# Substitutions in an antibody Fv against a Pseudomonas nuclear transport factor 2 family protein

Target, a nuclear transport factor 2 family protein from Pseudomonas: ESSKHLVSDFLKAFSSGNLEAISAFFHEDFSWWVAGSLEGLSGTYDRRQMCELLSGITAVYKQGALPVTPISMIAESDRVAVEVQCYAELVNGRIYKNQLHMAIELSDGKIKRIREYMDTVHAYDTFLAP

Starting Fv, with heavy (H:) and light (L:) chains each numbered sequentially: VH: EVQLVESGGGLVQPKGSLKLSCAASGFTFSDYWMNWVRQAPGKGLEWVARIRNKNNNYVTYYADSVKDRFTISRDDSQSMLYLQMNNLKTEDTAMYYCVRAIFDYWGQGTSVTVSS VL: DIQMTQSPASLSASVGETVTITCRASGNIGINLAWFQQKQGKSPQLLVYNLRRRADGVPSRFSGSGSGTQYSLKINSLQPEDFGSYYCQHFGASSVTFGGGTKLEIK

Predicted structure:
Amino acid sequence: ESSKHLVSDFLKAFSSGNLEAISAFFHEDFSWWVAGSLEGLSGTYDRRQMCELLSGITAVYKQGALPVTPISMIAESDRVAVEVQCYAELVNGRIYKNQLHMAIELSDGKIKRIREYMDTVHAYDTFLAP
Amino acid sequence: EVQLVESGGGLVQPKGSLKLSCAASGFTFSDYWMNWVRQAPGKGLEWVARIRNKNNNYVTYYADSVKDRFTISRDDSQSMLYLQMNNLKTEDTAMYYCVRAIFDYWGQGTSVTVSS
Amino acid sequence: DIQMTQSPASLSASVGETVTITCRASGNIGINLAWFQQKQGKSPQLLVYNLRRRADGVPSRFSGSGSGTQYSLKINSLQPEDFGSYYCQHFGASSVTFGGGTKLEIK
């Protein structure tokens, strides 16, 4: 159905690492919330702030992207819940391999809100631990 | 071993042109974004330009100070990064560094002096 | 675009002291913050990236922290080899910005 296809296309764009293609999916009132208490990562980002964050984060991946693979997707009206698995090698040789849940709201054929949950211990160990 | 070796610097007159090169080795060059950073004598660091990798469609970005005068490019088959500098000004005088992706590896730099 | 204001411009300290260098960003930059050390006559070297992640080989006496618009590099138990210049840096979507630098002199 159309909501699942839109989210699937977004995940393909996200996996490409092409920030222009990714941001093309964002509603003008876009927000992306990252769960947890991860210093500098957790919290809410608007369209511009998320593009800034993604550009820095994607630069640490060897191929300039974090590919994600949808595992399961449930849609009801303008709401989509998707489980994804991600895997990428960092430039320092470490592997980031996580499973995420994204609660997504759609509006006017765009993504209006993302709430992202993940294994925060692994995210901390990969990106923040000294 | 990752290595970045810049060349092509020198003395040039104002309004002149110069092309810098950076030979990369020790990593899969085509996987990485690349940057040029410069440092005027006795001054701080200034980012100049970035070119993304093939996966990101080789998109380029420039600092306002060099926009429309400098062109960054790359040749992935030869693992080379380039900076074409046109209409040079005295304020372009600096050491120019070739820098990988997240600035984890820097070359030794090549010196550019723009002087009458 | 994001501007980075680094302070202090210069700093003198004795071996064994703890020093802190700060950067303020003109907007929220998340973890897109790095720190570099440059010894006189040498190329800069990455110390910290992604806010607080130390680059390989960087001693644990160096630590990064911050959030929102306020960021710091802390050097515990300063050593003679730590003198030189330090720069913060922000990665933007379309640009990269360095702070103005801090010259650290050891008494």

All structures and effects described here are a model's predictions, and none was measured.

## H:R100Q + H:I102L + L:N50D

Our model estimated that H:R100Q + H:I102L + L:N50D greatly diminished binding relative to the starting design, which served as the first reference.

In CDR-H3, H:I102 had packed against A59, V60 and V91 of the target (whose residues carry no prefix), while H:R100 only grazed V91. L:N50, in CDR-L2, lightly touched V60, F127 and L128. The variant could not be placed on the target with confidence. Reshaping the isoleucine, removing a positive charge or putting a carboxylate beside hydrophobic residues could each have been costly. None of the substitutions was kept.

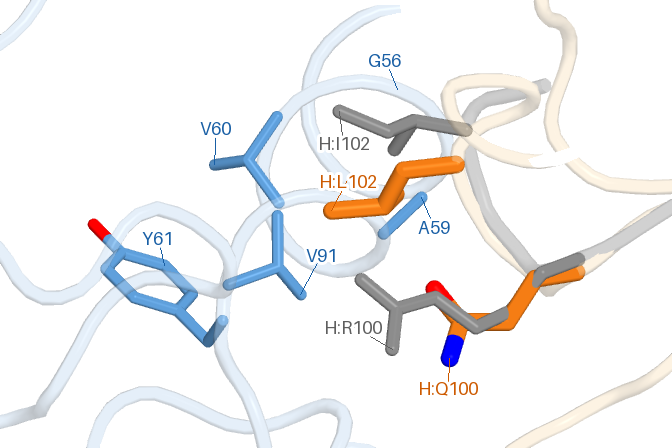
H:I102L and H:R100Q, laid onto the earlier pose near target A59, V60 and V91, with old side chains gray, new ones orange and target residues blue. Throughout, dashed lines are the polar contacts of just the one model drawn; some don't hold up in repeat predictions, and the text doesn't count them.

## H:V59Q

Benchmarked against the reference, the H:V59Q variant ranked about equally for predicted binding.

Neither valine nor glutamine made a steady target contact from this CDR-H2 position. Nearby, H:R52 lost its packing on L19, and the hydrogen bonds from H:N53 to the Q63 backbone and from H:Y61 to E20 disappeared. These contacts apparently contributed little. The reference stayed as it was.

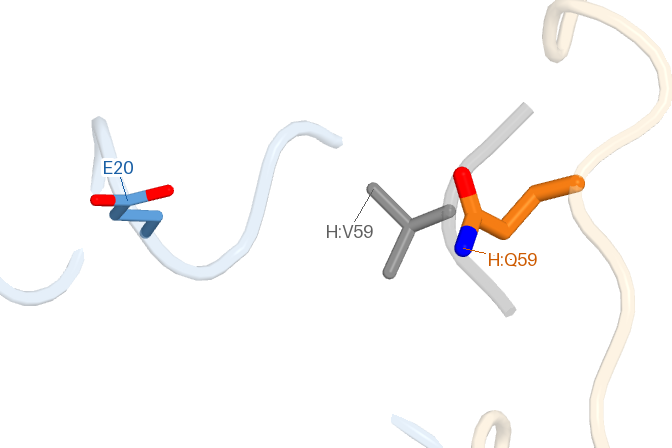
H:V59Q, shown with target E20.

## L:N28H

L:N28H, compared with the reference, was predicted to roughly preserve affinity for the target.

In CDR-L1, the asparagine had only brushed Q49, whereas the histidine ring packed against it. Meanwhile, H:Y32 lost its packing on K62, H:R52 came away from L19, and H:N53 lost its bond to the Q63 backbone. The new contact may have been too peripheral to matter, or offset by those losses. The substitution was not carried forward.

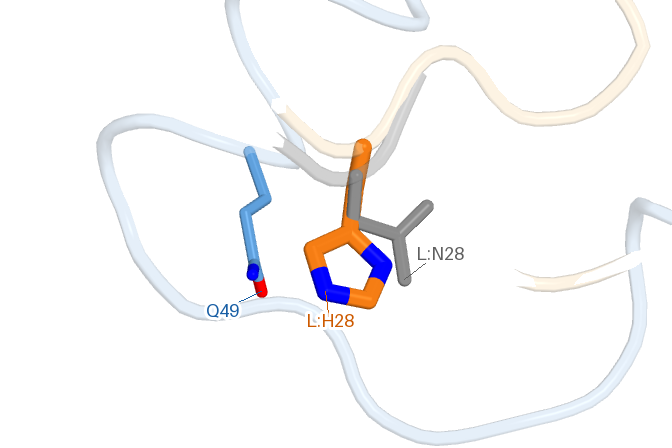
L:N28H, shown with target Q49.

## L:L51F

Our model estimated that L:L51F boosted binding.

Both side chains packed on E39 from CDR-L2, but phenylalanine offers a broader, flatter surface for a glutamate's methylene groups. The clearer changes lay elsewhere. H:D31 gained packing on Q63, while H:N55 and H:N56 gained hydrogen bonds to the backbones of Q63 and L19, respectively. L:I31 gave up its backbone bond with G40 and its packing on I57, and L:N32 left L53. The ring may therefore have settled the whole Fv into a slightly different, more favorable position. This variant became the reference.

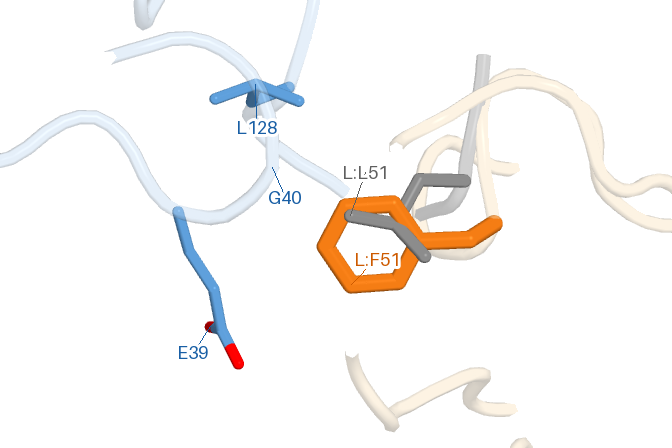
L:L51F, shown with target E39, G40 and L128.

## L:F91W

Benchmarked against the new reference, the L:F91W variant ranked lower for predicted binding.

The CDR-L3 phenylalanine had rested on G56 and A59, small helix residues that leave a shallow surface suited to an aromatic ring. The tryptophan made no steady contact here, and H:N56 lost its bond to the L19 backbone. In these surroundings, the larger ring apparently failed to take over the old packing. L:F91 was retained.

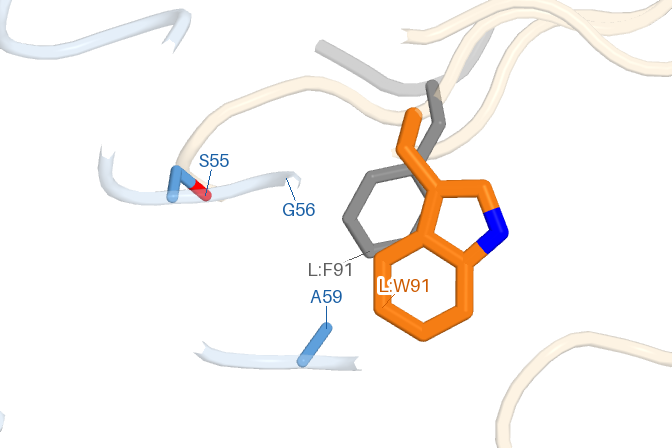
L:F91W, shown with target S55, G56 and A59.

## H:N57Y

H:N57Y, compared with the reference, was predicted to reduce affinity.

This CDR-H2 asparagine had made only glancing contact with N18, and tyrosine found no steady partner. The losses were indirect: H:D31 on Q63, H:Y32 on K62, and the hydrogen bond from H:N55 to the Q63 backbone. A bulky ring may have disturbed how the heavy-chain loops met this target loop. The substitution was dropped.

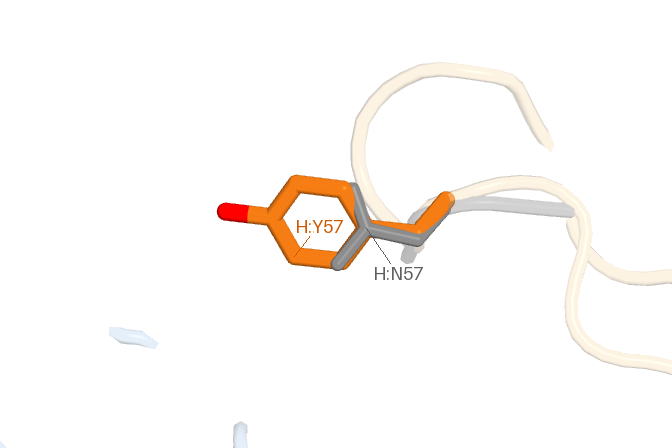
H:N57Y, with the old binder laid onto the new pose and no target residue close enough to be drawn.

## H:N56S

Our model estimated that H:N56S diminished binding.

From CDR-H2, H:N56 had hydrogen-bonded to the backbones of G17 and L19. Serine only skimmed Q63 and G64. The contacts of H:D31 and H:N55 with Q63 also went, as did L:I31 packing on L53, although L:F51 gained L128. An asparagine amide can both donate and accept hydrogen bonds at an exposed backbone, and the shorter serine probably lacked the reach to replace it. The reference was unchanged.

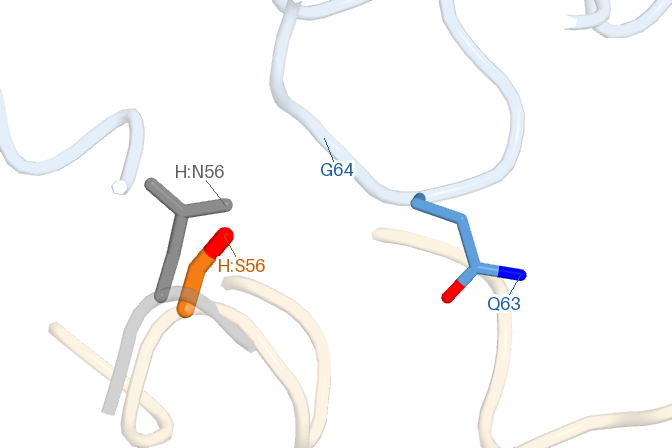
H:N56S, with the old binder laid onto the new pose, shown with target Q63 and G64.

## H:Y32F + H:N56L + L:D56G

Benchmarked against the reference, the H:Y32F + H:N56L + L:D56G variant ranked lower for predicted binding.

In CDR-H1, H:F32 kept the tyrosine's packing on K62 and V91. H:L56 packed on G64, but its nonpolar side chain could not reproduce the bonds to G17 and L19. L:D56G removed a faint CDR-L2 contact with N92. Elsewhere, the light chain gained packing on G56, L128 and P130, while L:I31 left L53, L:R53 left F127 and H:D31 left Q63. Losing the H:N56 amide was a plausible cause, given the serine result, but this combination did not isolate it. All three substitutions were discarded.

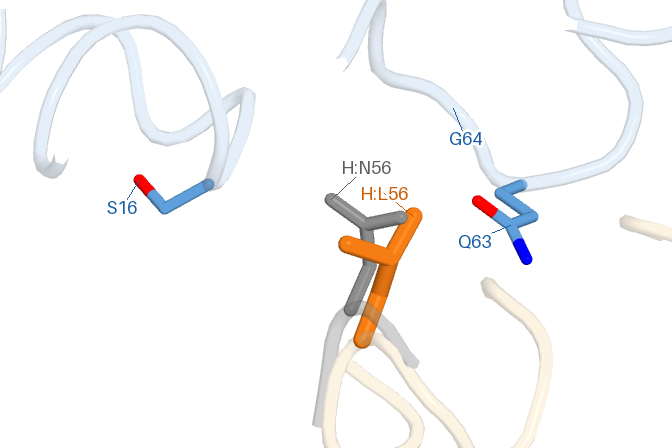
H:N56L, with the old binder laid onto the new pose, shown with target S16, Q63 and G64.

## L:Y49Q

L:Y49Q, compared with the reference, was predicted to reduce affinity sharply.

This framework tyrosine, just before CDR-L2, had hydrogen-bonded to N92. With glutamine, the model found no reliable binding arrangement. Glutamine can form hydrogen bonds too, so polarity alone seemed insufficient. The rigid ring probably positioned the hydroxyl and may also have supported neighboring loops. L:Y49 stayed.

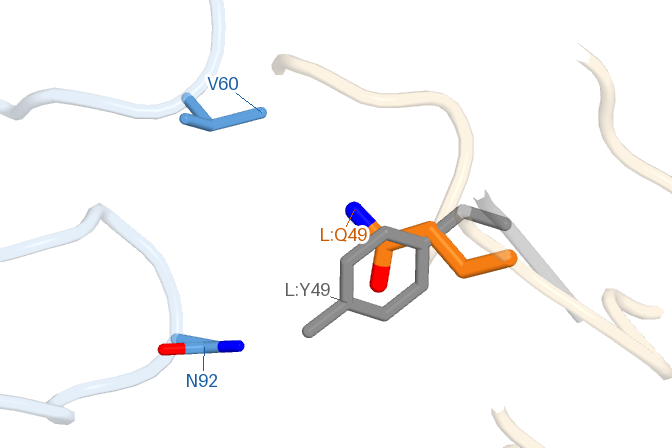
L:Y49Q, shown with target V60 and N92.

## H:N53L + L:G30R

Our model estimated that H:N53L + L:G30R boosted binding.

In CDR-H2, H:N53 had by now only a tenuous contact with Q63 and G64, whereas leucine packed on Q63. In CDR-L1, L:G30 had merely brushed G40. Arginine reached out to hydrogen-bond with the T44 backbone and pack on Y45, a natural fit for a long side chain with a hydrogen-donating tip.

H:D31 also gained a backbone-to-backbone bond with Q63, L:R53 traded packing on R94 for T126, and H:N56 lost its L19 bond. Either substitution, or both, could have produced the gain. The pair was carried into the new reference.

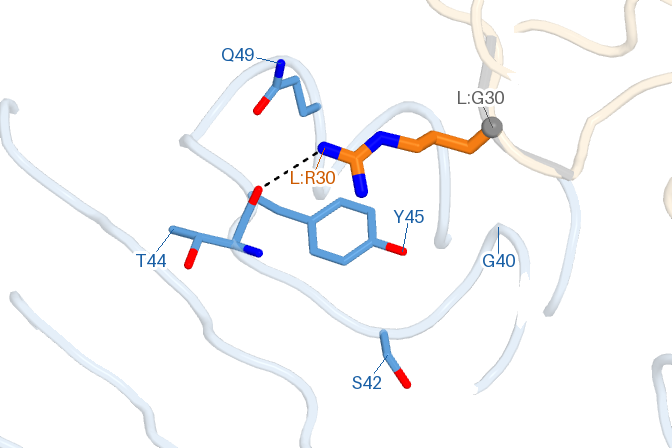
L:G30R, shown with target G40, S42, T44, Y45 and Q49.

## L:I31F + L:R53K + L:R54G

Benchmarked against the reference, the L:I31F + L:R53K + L:R54G variant ranked far lower for predicted binding.

L:I31, in CDR-L1, had packed on G40, L41 and L53. In CDR-L2, L:R53 had bonded to the backbones of D125, T126 and A129 and packed on T126 and F127, despite the like charge of nearby R94. L:R54 had rested on P130. The variant had no dependable pose. Lysine keeps the charge but lacks arginine's spread of hydrogen-bond donors, phenylalanine might crowd the isoleucine's site, and glycine removes a packing side chain. Their effects could not be separated, and none was kept.

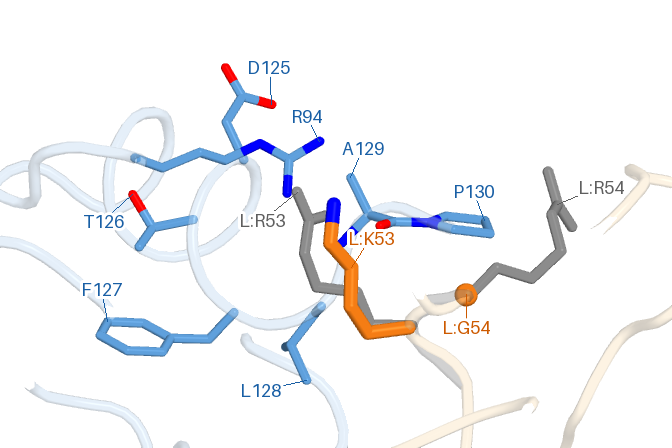
L:R53K and L:R54G, laid onto the earlier pose, shown with target R94 and D125 through P130.

## H:Y32G + H:D104Y + L:R53I

H:Y32G + H:D104Y + L:R53I, compared with the reference, was predicted to weaken binding severely.

Again, no trustworthy complex emerged. Glycine removed the H:Y32 ring that had lain on K62 and V91, and tyrosine added bulk where H:D104, in CDR-H3, had scarcely met V91. Isoleucine at L:53 removed the like charge near R94, but also the group that bonded to the target's C-terminal backbone. Both variants replacing L:R53 fared badly, which suggested that it mattered, although each carried other substitutions. The reference stood.

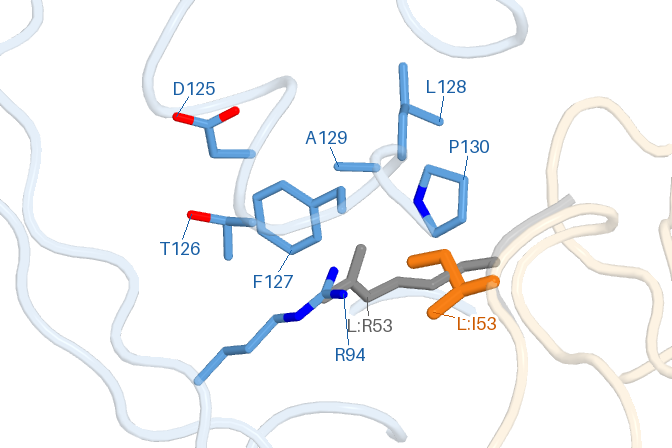
L:R53I, shown with target R94 and D125 through P130.

## H:W33Q

Our model estimated that H:W33Q boosted binding.

In CDR-H1, glutamine still packed on A59, so that contact did not require a large ring. H:R50 gained a hydrogen bond to S55 and L:A93 gained packing on C51, while L:N32 lost its bond to the E52 backbone. The slimmer, polar side chain may have let neighboring residues approach the target helix more closely. This variant became the reference.

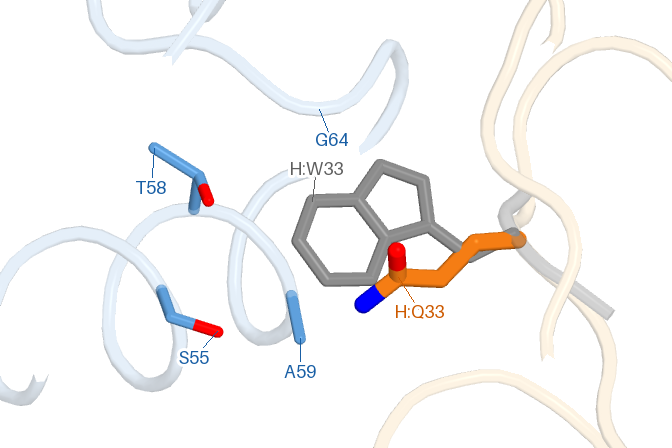
H:W33Q, shown with target S55, T58, A59 and G64.

## H:I102L + L:H90Y

Benchmarked against the reference, the H:I102L + L:H90Y variant ranked far lower for predicted binding.

Leucine still packed on A59, V60 and V91, and the CDR-L3 tyrosine hydrogen-bonded to E52 as histidine had. H:Y32 exchanged K62 packing for a bond to the V91 backbone, and L:R52 and L:R53 gained packing on P130 and A129, respectively. The bonds from H:N56 to the S16 backbone and from H:Y61 to E20 were lost.

These shifts did not readily explain so large a drop. H:I102L had now appeared in two strongly disfavored variants, hinting that isoleucine's branching mattered, but it was never tested alone. Neither substitution was kept.

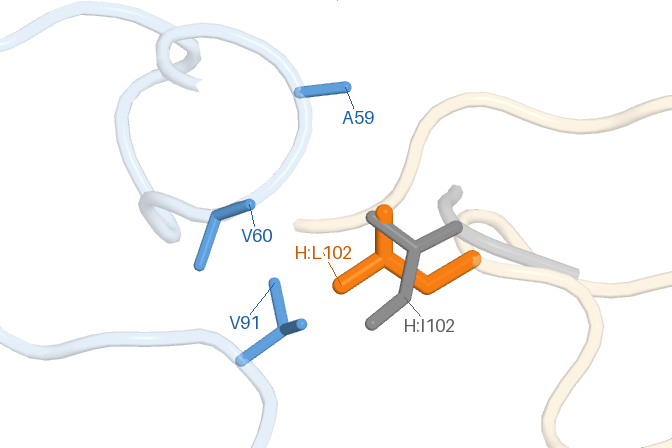
H:I102L, shown with target A59, V60 and V91.

## H:N57A + L:F91W + L:A93L

H:N57A + L:F91W + L:A93L, compared with the reference, was predicted to enhance affinity.

H:A57 brushed N18 as asparagine had. L:W91 kept the phenylalanine's packing on S55, G56 and A59 and added hydrogen bonding to S55, including its backbone. Nearby in CDR-L3, L:L93 retained alanine's packing on C51 and E52 and its backbone bond to S55. L:N32 regained the E52 backbone, while H:Y61 lost E20.

L:F91W alone had been unfavorable in an earlier reference. Its companions, or intervening substitutions such as H:W33Q, may have allowed the indole to fit, although no single substitution could be credited with the gain. All three were kept.

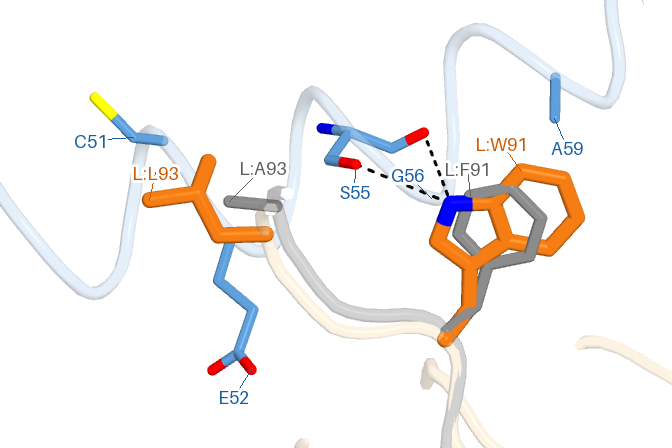
L:F91W and L:A93L, shown with target C51, E52, S55, G56 and A59.

## The resulting design

This last variant was the best overall, with a confidently modelled interface and far better predicted binding than the start. It carried H:W33Q + H:N53L + H:N57A + L:G30R + L:L51F + L:F91W + L:A93L.

Final Fv: VH: EVQLVESGGGLVQPKGSLKLSCAASGFTFSDYQMNWVRQAPGKGLEWVARIRLKNNAYVTYYADSVKDRFTISRDDSQSMLYLQMNNLKTEDTAMYYCVRAIFDYWGQGTSVTVSS VL: DIQMTQSPASLSASVGETVTITCRASGNIRINLAWFQQKQGKSPQLLVYNFRRRADGVPSRFSGSGSGTQYSLKINSLQPEDFGSYYCQHWGLSSVTFGGGTKLEIK

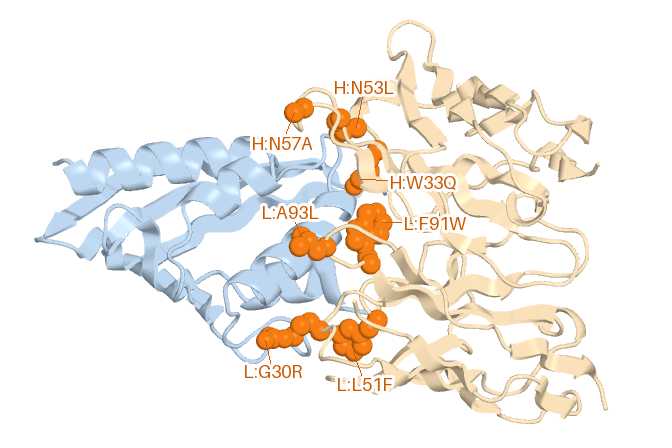
The whole final complex, with the target pale blue, the binder pale orange and side chains that differ from the start as orange spheres.

## What this target wants from a binder

Along the C51–V60 helix, the predictions favored close packing with some hydrogen bonding: the smaller glutamine at H:33, isoleucine at H:102, histidine at L:90 and, in the final context, L:W91 with L:L93. Around S16 and K62–G64, they favored amides at H:55 and H:56 to meet exposed backbone, flanked by packing from H:Y32 and H:L53.

Elsewhere, the favored design used aromatic residues at L:49 for N92 and at L:51 for E39 and L128, with L:I31 against L41 and L53. Arginines supplied reach and hydrogen-bond donors: L:R30 at T44, L:R52 at E39 and Y124, and L:R53 along the C-terminal backbone.

The single substitutions argued against replacing L:Y49 with glutamine, shortening H:N56, putting a bulky ring at H:57, or introducing L:W91 without regard to its surroundings. The combinations, less conclusively, argued for leaving H:I102 and L:R53 alone, even when a replacement looked conservative.